A nanobody against the head-tail connector protein of Clostridium perfringens

The surface this nanobody covers is a stretch of helices with a neighbouring loop, on the head-tail connector protein of Clostridium perfringens. It mixes hydrophobic side chains with polar and charged ones.

Here is the target: MKINEVDINYLKQYLIIDEDDDDTLLSIILEAGKAYIENFTGQNFSYLNSKPDITIALLSLCTDLYENREFTVKDNNTNKIVNTILNMHKIDNLG

And here is the starting nanobody: DVQLVESGGGLVQPGGSLRLSCAASESLIIDYPMAWYRQGPGEQRELVAVILPDGTPAYADSVKGRFTISRDNAKNMVYLLMSNLRPEDTAVYYCNRLNGRPWGQGTQVTVSS

A model of the two together, with the target as the first chain:
């Protein structure tokens, strides 16, 4: 699954959402997650779209934002998983 | 309870600009996604923009390219710079944590030709 294949319909299935009330929230969460990953890693979309673990990081981040209403740098297992994956792809770490 | 105070609203002509401000009590906003919402006449409250703790923003399609959300964590402030305003942007604007409660009083923005 590539990050360009994650739209709000896929995200709704992933989060087990069967209503449309949160569509705007989900769209914004998905945009924020993608932008965060680009900003964190410094990688372009083509690179990120080719990495399956980046898709896992995106889904984990969107889940945290939607279900917990938080995205903090404090001790959160979702944030630790996301940070681990993103650090593996960060340009400075590759360089 | 986190208190949020919105300000900066007003009456503007189409194509005009406004900068909304959100003052929050304490440093609680530093580690949390913050958001602007709006509620137009006869409408439900809708999410307009989000800003993550690191400053990464995201926007609803209706305001993309016209609105800019930002935060100043040192001052416990969140901002919404609105440009190229249209009559459909008329609403009461609210600041909060993403999906947070309770709501503040909001600040009225009216775009009228």
């Amino acid at each position: 699954m590539k990050i360009n294949e994650v739209d709000i319909n896929y995200l709704k299935q992933y989060l087990i959402i069967d209503e449309d009330d949160d569509d705007t929230l989900l769209s914004i969460i998905l945009e924020a997650g993608k932008a965060y990953i680009e900003n964190f890693t410094g990688q372009n979309f083509s690179y990120l779209n080719s990495k399956p673990d980046i898709t896992i990081a995106l889904l984990s981040l969107c889940t945290d934002l939607y279900e917990n209403r938080e995205f903090t740098v404090k001790d959160n297992n979702t944030n630790k998983i996301v940070n681990t994956i993103l650090n593996m792809h960060k340009i400075d770490n590759l360089g | 309870d986190v208190q949020l105070v919105e300000s900066g609203g007003g009456l503007v002509q189409p194509g005009g600009s406004l900068r909304l401000s959100c003052a929050a009590s304490e440093s609680l906003i530093i580690d949390y996604p913050m958001a602007w919402y709006r509620q137009g006449p006869g409408e439900q409250r809708e999410l307009v923009a989000v800003i993550l703790p690191d400053g990464t923003p995201a926007y609803a399609d209706s305001v993309k390219g016209r609105f800019t959300i930002s935060r100043d964590n040192a001052k416990n402030m969140v901002y919404l710079l609105m440009s190229n305003l249209r009559p459909e942007d008329t609403a009461v604007y609210y600041c909060n944590r993403l999906n947070g409660r309770p709501w503040g009083q909001g600040t009225q923005v009216t775009v009228s030709s």

Numbering is sequential along each chain, without any antibody scheme. The binder's CDR2 lies against the target's helices, its framework Leu47 meets target Leu25 and Ile28, and CDR1 and CDR3 reach the target loop from Arg69 to Lys74. All structures, and all verdicts on whether binding rises, falls or holds, are computed rather than measured. Each mutant is made from the best design so far, the working design, and compared with it. Mutations always refer to the binder.

1. We begin with Pro33Leu + Pro53Asp + Leu98Ile. Pro33 in CDR1 grazes target Leu65, Pro53 in CDR2 has no steady partner, and Leu98 in CDR3 rests on target Leu25. The mutant ranks far worse. It cannot be placed reliably on the target, and with three mutations at once we cannot single out a culprit.

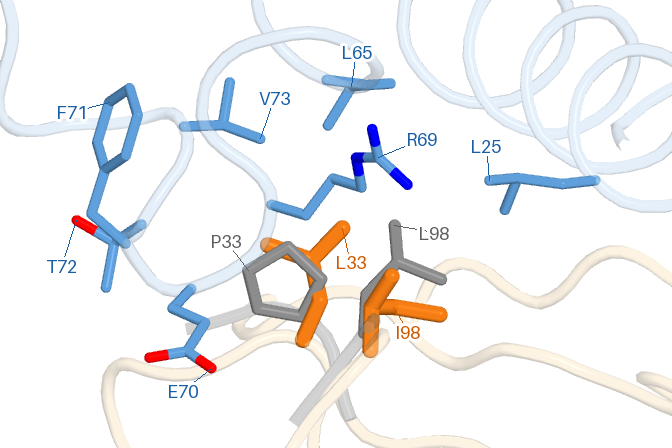
Leu98Ile and Pro33Leu near target Leu25, Leu65 and Arg69 to Val73, with old side chains gray, new ones orange and target residues blue. Here and below, any dashes link polar atoms that lie close in one sampled model; the description keeps to bonds found in a majority of the models.

2. Leu52Asp changes a CDR2 leucine nestled among target Ala32, Tyr36 and Leu65. The modelled interaction gets much weaker, and no dependable binding position emerges. A carboxylate in this hydrophobic patch would probably give up its water with little in return.

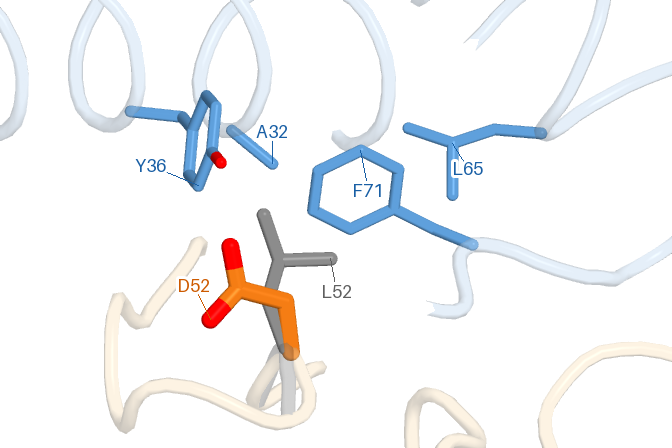
Leu52Asp, laid onto the working design's pose, with target Ala32, Tyr36, Leu65 and Phe71.

3. In Tyr59Arg, the outgoing CDR2 tyrosine only brushes target Ile28 and Glu31. The mutation is predicted to be tolerated, with no real gain, so we keep the tyrosine. Arginine brushes the same pair without forming a salt bridge, while binder Tyr32 loses touch with target Thr72. This side chain seems to contribute little.

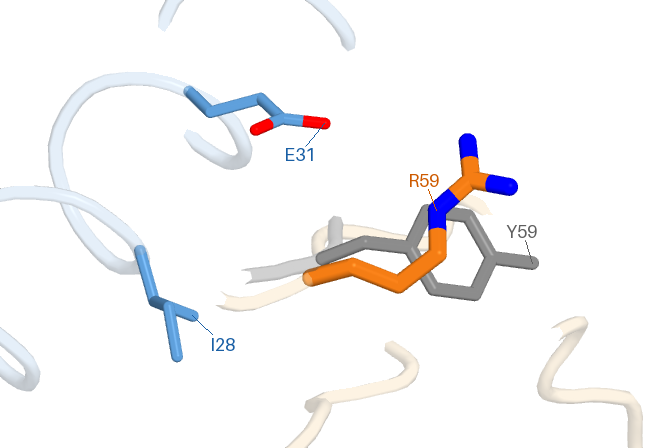
Tyr59Arg beside target Ile28 and Glu31.

4. Asp31Asn removes the charge from a CDR1 residue that forms a salt bridge with target Lys74. This mutant ranks about the same and is not adopted. The bridge goes, asparagine just skims target Phe71, and binder Tyr32 again leaves target Thr72. Both lost contacts appear dispensable, perhaps because water competes well for such an ion pair.

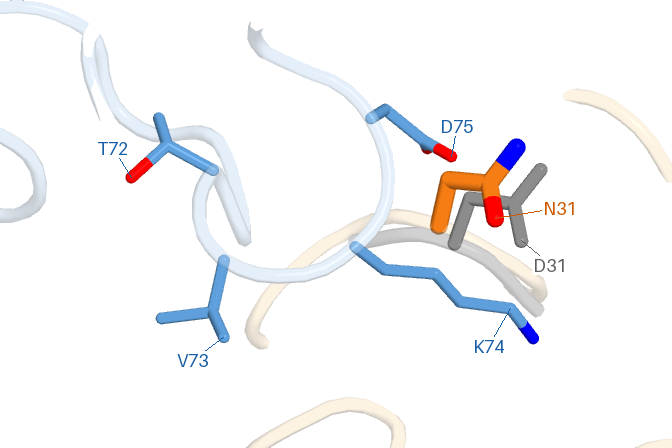
Asp31Asn with target Thr72, Val73, Lys74 and Asp75.

5. With Leu52Glu we return to the leucine against target Ala32, Tyr36 and Leu65. The mutation is predicted to be severely damaging, and the model settles on no clear complex. Glutamate is longer than aspartate, but it presumably brings the same problem of charge against a nonpolar surface.

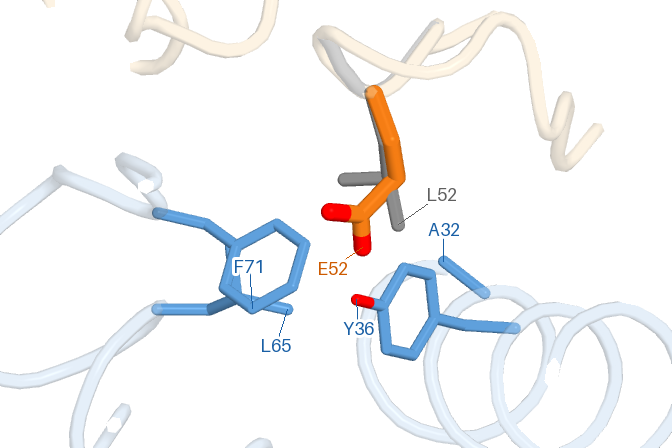
Leu52Glu, laid onto the working design's pose, among target Ala32, Tyr36, Leu65 and Phe71.

6. Asn99Asp puts a negative charge in CDR3, where the asparagine leans on target Arg69. It ranks far worse, with no trustworthy placement. You might expect an acid to suit arginine, but target Glu70 is next door, and repulsion is one possible explanation.

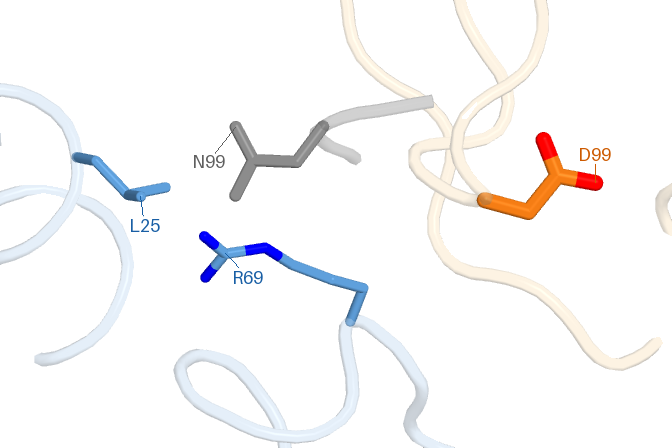
Asn99Asp, laid onto the working design's pose, with target Leu25 and Arg69.

7. Leu52Ile offers an isomer of leucine to target Ala32, Tyr36 and Leu65. The modelled interaction becomes far weaker, and the binder's position is uncertain. So hydrophobicity alone is not enough. Isoleucine branches closer to the backbone, which suggests that this patch selects for shape too.

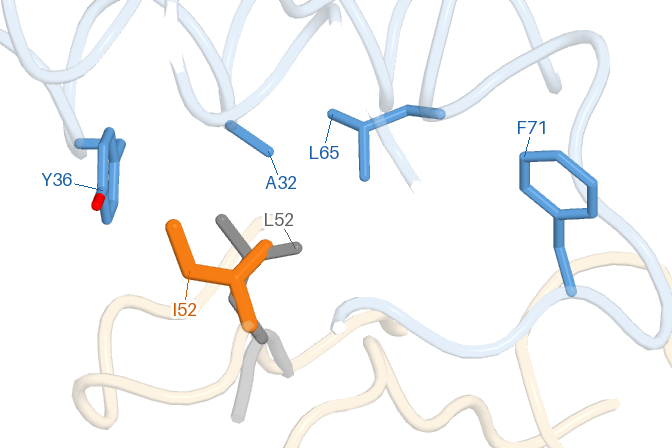
Leu52Ile with target Ala32, Tyr36, Leu65 and Phe71.

8. Next is Thr56Ser + Ala58Gly + Asn99Lys. In CDR2, Thr56 touches target Ala35 and Tyr36 and hydrogen-bonds to Asn39, while Ala58 sits against target Ile28, Glu31 and Ala32. Asn99 contacts target Arg69. The mutant ranks better and becomes the working design. Ser56 keeps threonine's contacts and adds a hydrogen bond to the backbone of target Tyr36, and Gly58 touches its neighbours only lightly. Lys99 reaches target Glu70 as well as Arg69, and binder Leu98 now meets Arg69 too. Smaller side chains may let CDR2 settle closer, and lysine may complement the glutamate, but we cannot divide the credit.

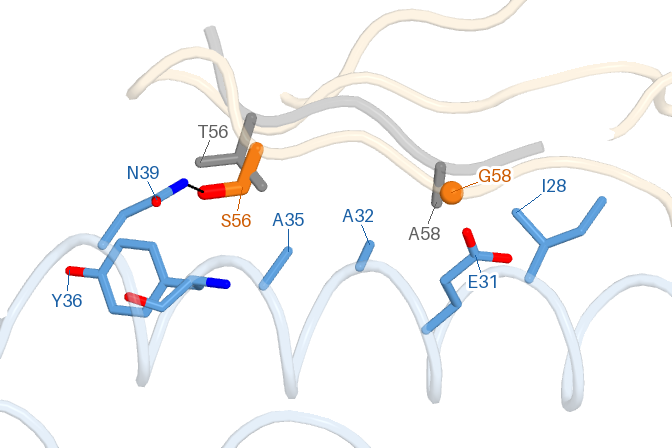
Thr56Ser and Ala58Gly along target Ile28, Glu31, Ala32, Ala35, Tyr36 and Asn39.

9. Asp31Tyr + Pro53Trp + Gly58Met enlarges three residues. Asp31 pairs with target Lys74, Pro53 grazes target Phe71, and Gly58 lies over target Ile28, Glu31 and Ala32. Together they are predicted to be highly damaging, and no reliable complex results. Crowding is plausible, though we cannot say at which position.

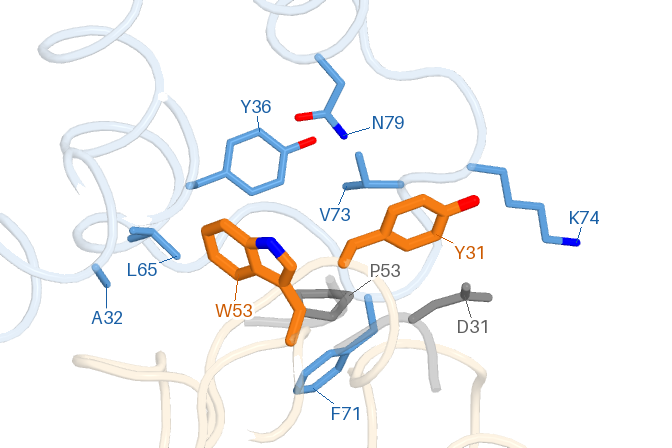
Asp31Tyr and Pro53Trp near target Tyr36, Leu65, Phe71, Val73, Lys74 and Asn79.

10. Ser56Ile replaces the serine that hydrogen-bonds to target Asn39 and the Tyr36 backbone. The mutant ranks much worse. Isoleucine touches target Ala32, Ala35 and Asn39, but loses Tyr36 and both hydrogen bonds. Since threonine and serine each bond to Asn39, the hydroxyl is probably what this position needs.

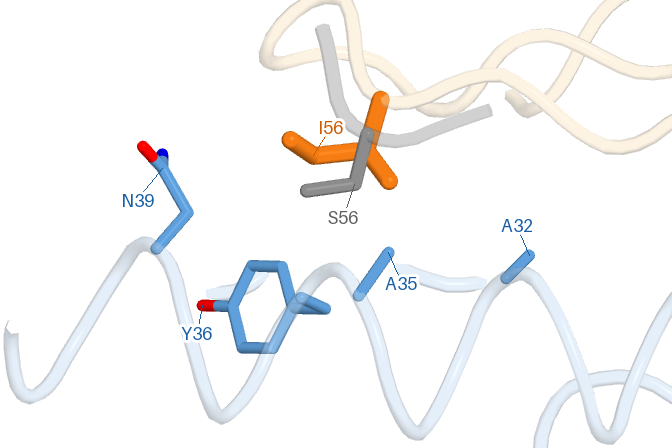
Ser56Ile against target Ala32, Ala35, Tyr36 and Asn39.

11. Arg97Leu changes a CDR3 residue with no steady target contact. The modelled interaction gets stronger, and we carry the mutation forward. Leucine has no steady contact either. Elsewhere, binder Pro53 settles against target Phe71, while binder Asp31 and Tyr32 let go of target Lys74 and Thr72. These contacts do not clearly explain the gain, which may come indirectly through the shape of the loops.

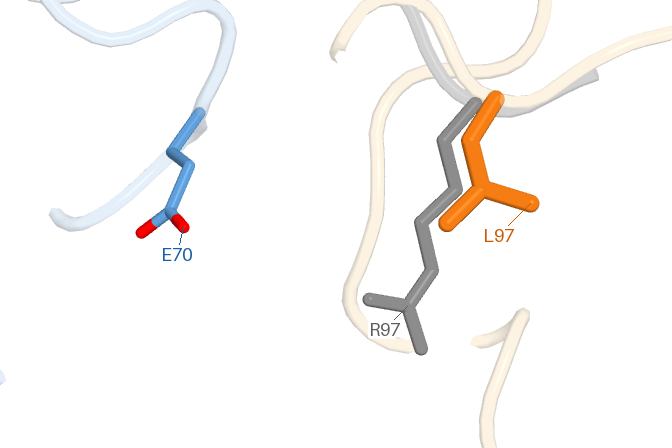
Arg97Leu with target Glu70.

12. Val50Met + Leu52Asp + Gly58Asn falls entirely within CDR2. Val50 rests on target Ile28, Leu52 on target Ala32, Tyr36 and Leu65, and Gly58 skims target Ile28, Glu31 and Ala32. This combination ranks far worse and finds no convincing position. Leu52Asp had that effect alone, so it could be enough here, and we learn little about the other two.

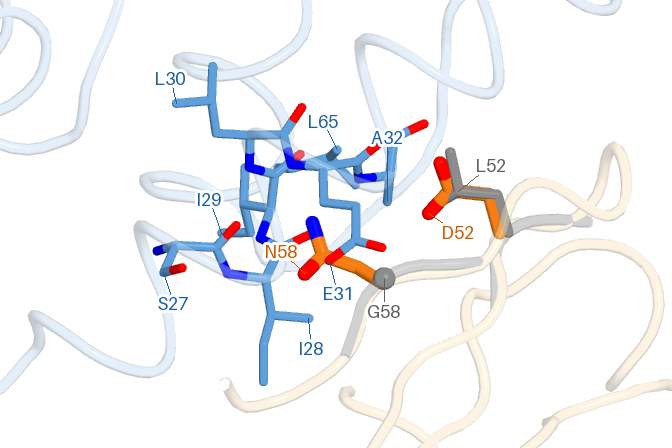
Leu52Asp and Gly58Asn, laid onto the working design's pose, with target Ser27 to Ala32 and Leu65.

13. Now take Gly58Asn alone, at the glycine facing target Ile28, Glu31 and Ala32. The predicted damage is severe, and the pose is again unresolved. Alanine and glycine both fit here, so the helix probably passes too close to admit a larger, polar side chain.

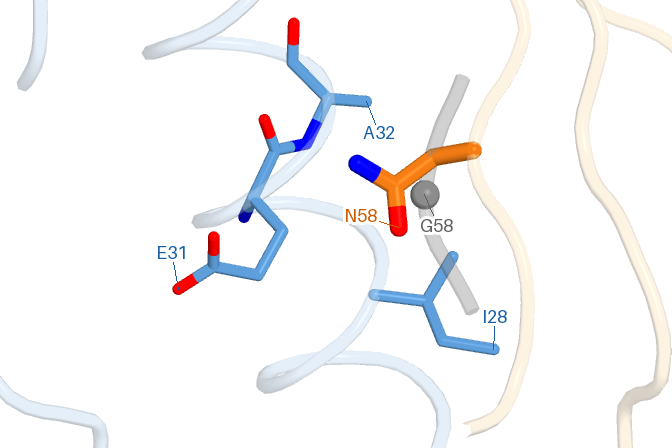
Gly58Asn facing target Ile28, Glu31 and Ala32.

14. Val50Gln swaps the valine on target Ile28 for a longer, polar residue. The modelled interaction weakens sharply, leaving no arrangement we can trust. The likely cost is losing a compact hydrophobic contact and burying an amide without partners.

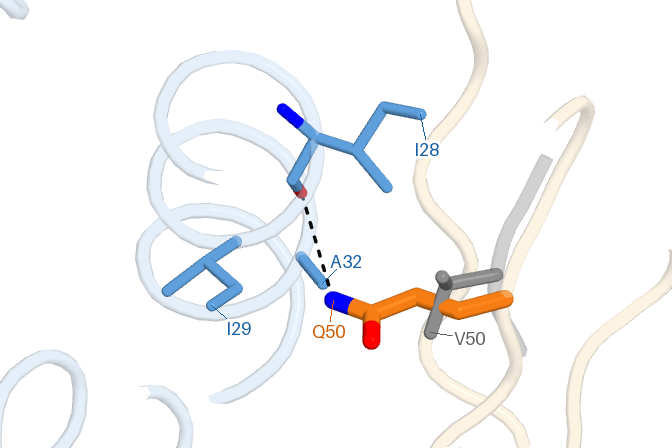
Val50Gln near target Ile28, Ile29 and Ala32.

15. Pro33Leu comes by itself this time, and in the working design the proline lies against target Glu70 and Phe71. The mutant ranks worse. Leucine keeps both contacts and adds target Leu65, and binder Leu98 regains target Leu25, so extra contact does not guarantee a better prediction. Proline's rigid ring may help hold CDR1 in shape.

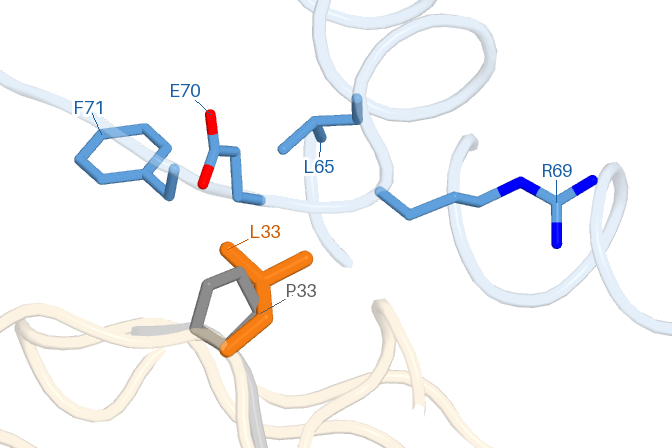
Pro33Leu with target Leu65, Arg69, Glu70 and Phe71.

16. Asp54Arg reverses the charge of a CDR2 residue lying against target Tyr36. It is predicted to be strongly damaging. Arginine still touches Tyr36. Binder Asp31 and Tyr32 pick up target Val73 and Thr72, while binder Pro53 loses target Phe71. These shifts hardly explain so large a drop, although aspartate may support the CDR2 turn, as it often does in hairpins.

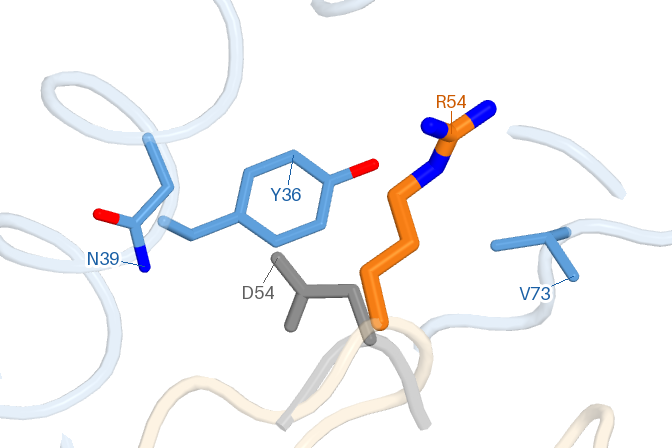
Asp54Arg beside target Tyr36, Asn39 and Val73.

17. Pro53Tyr replaces the CDR2 proline that touches target Phe71. The mutation is predicted to be advantageous, and it joins the working design. Tyrosine lies against target Tyr36, Phe71 and Val73, and hydrogen-bonds to Tyr36 and Asn79. Binder Tyr32 recovers target Thr72 and binder Pro33 gains target Leu65, although binder Lys99 packs less against target Glu70. The ring probably fills space between helix and loop while its polar group finds partners.

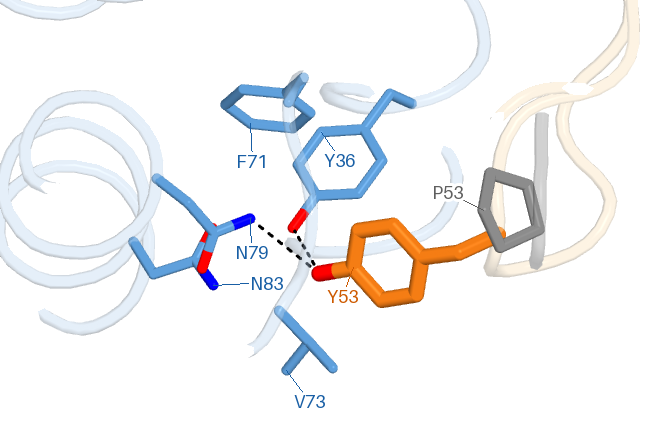
Pro53Tyr among target Tyr36, Phe71, Val73, Asn79 and Asn83.

That brings us to the best design overall, carrying Pro53Tyr + Thr56Ser + Ala58Gly + Arg97Leu + Asn99Lys. It ranks far better than the start, and its interface is predicted with confidence.

Its sequence is: DVQLVESGGGLVQPGGSLRLSCAASESLIIDYPMAWYRQGPGEQRELVAVILYDGSPGYADSVKGRFTISRDNAKNMVYLLMSNLRPEDTAVYYCNLLKGRPWGQGTQVTVSS

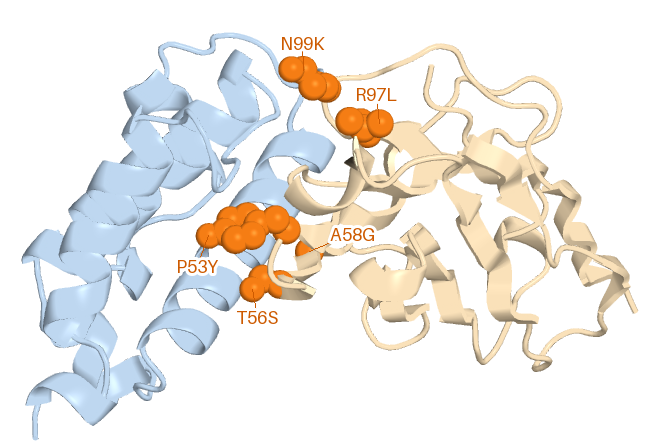
The whole final complex, with the target pale blue, the binder pale orange and side chains that differ from the start as orange spheres.

So what does this target want? The predictions favor an interface built on CDR2. Binder Leu52 fits target Ala32, Tyr36 and Leu65, while binder Val50 and Leu47 cover target Ile28. They favor tyrosine at binder position 53 to link helix and loop, aspartate at 54, a small hydroxyl side chain at 56 for target Asn39, and glycine or alanine at 58.

Around that core, they favor proline at binder position 33 and leucine over arginine at 97. In the final model, binder Lys99 and Lys64 form salt bridges with target Glu70 and Glu31, respectively, though neither bridge is tested in isolation. Binder positions 31 and 59 look more forgiving.

The predictions argue against acids or isoleucine at binder position 52, glutamine at 50, arginine at 54, isoleucine at 56, asparagine at 58 and aspartate at 99. Above all, they favor close-fitting side chains along the helices, with an aromatic ring where there is room beside the loop.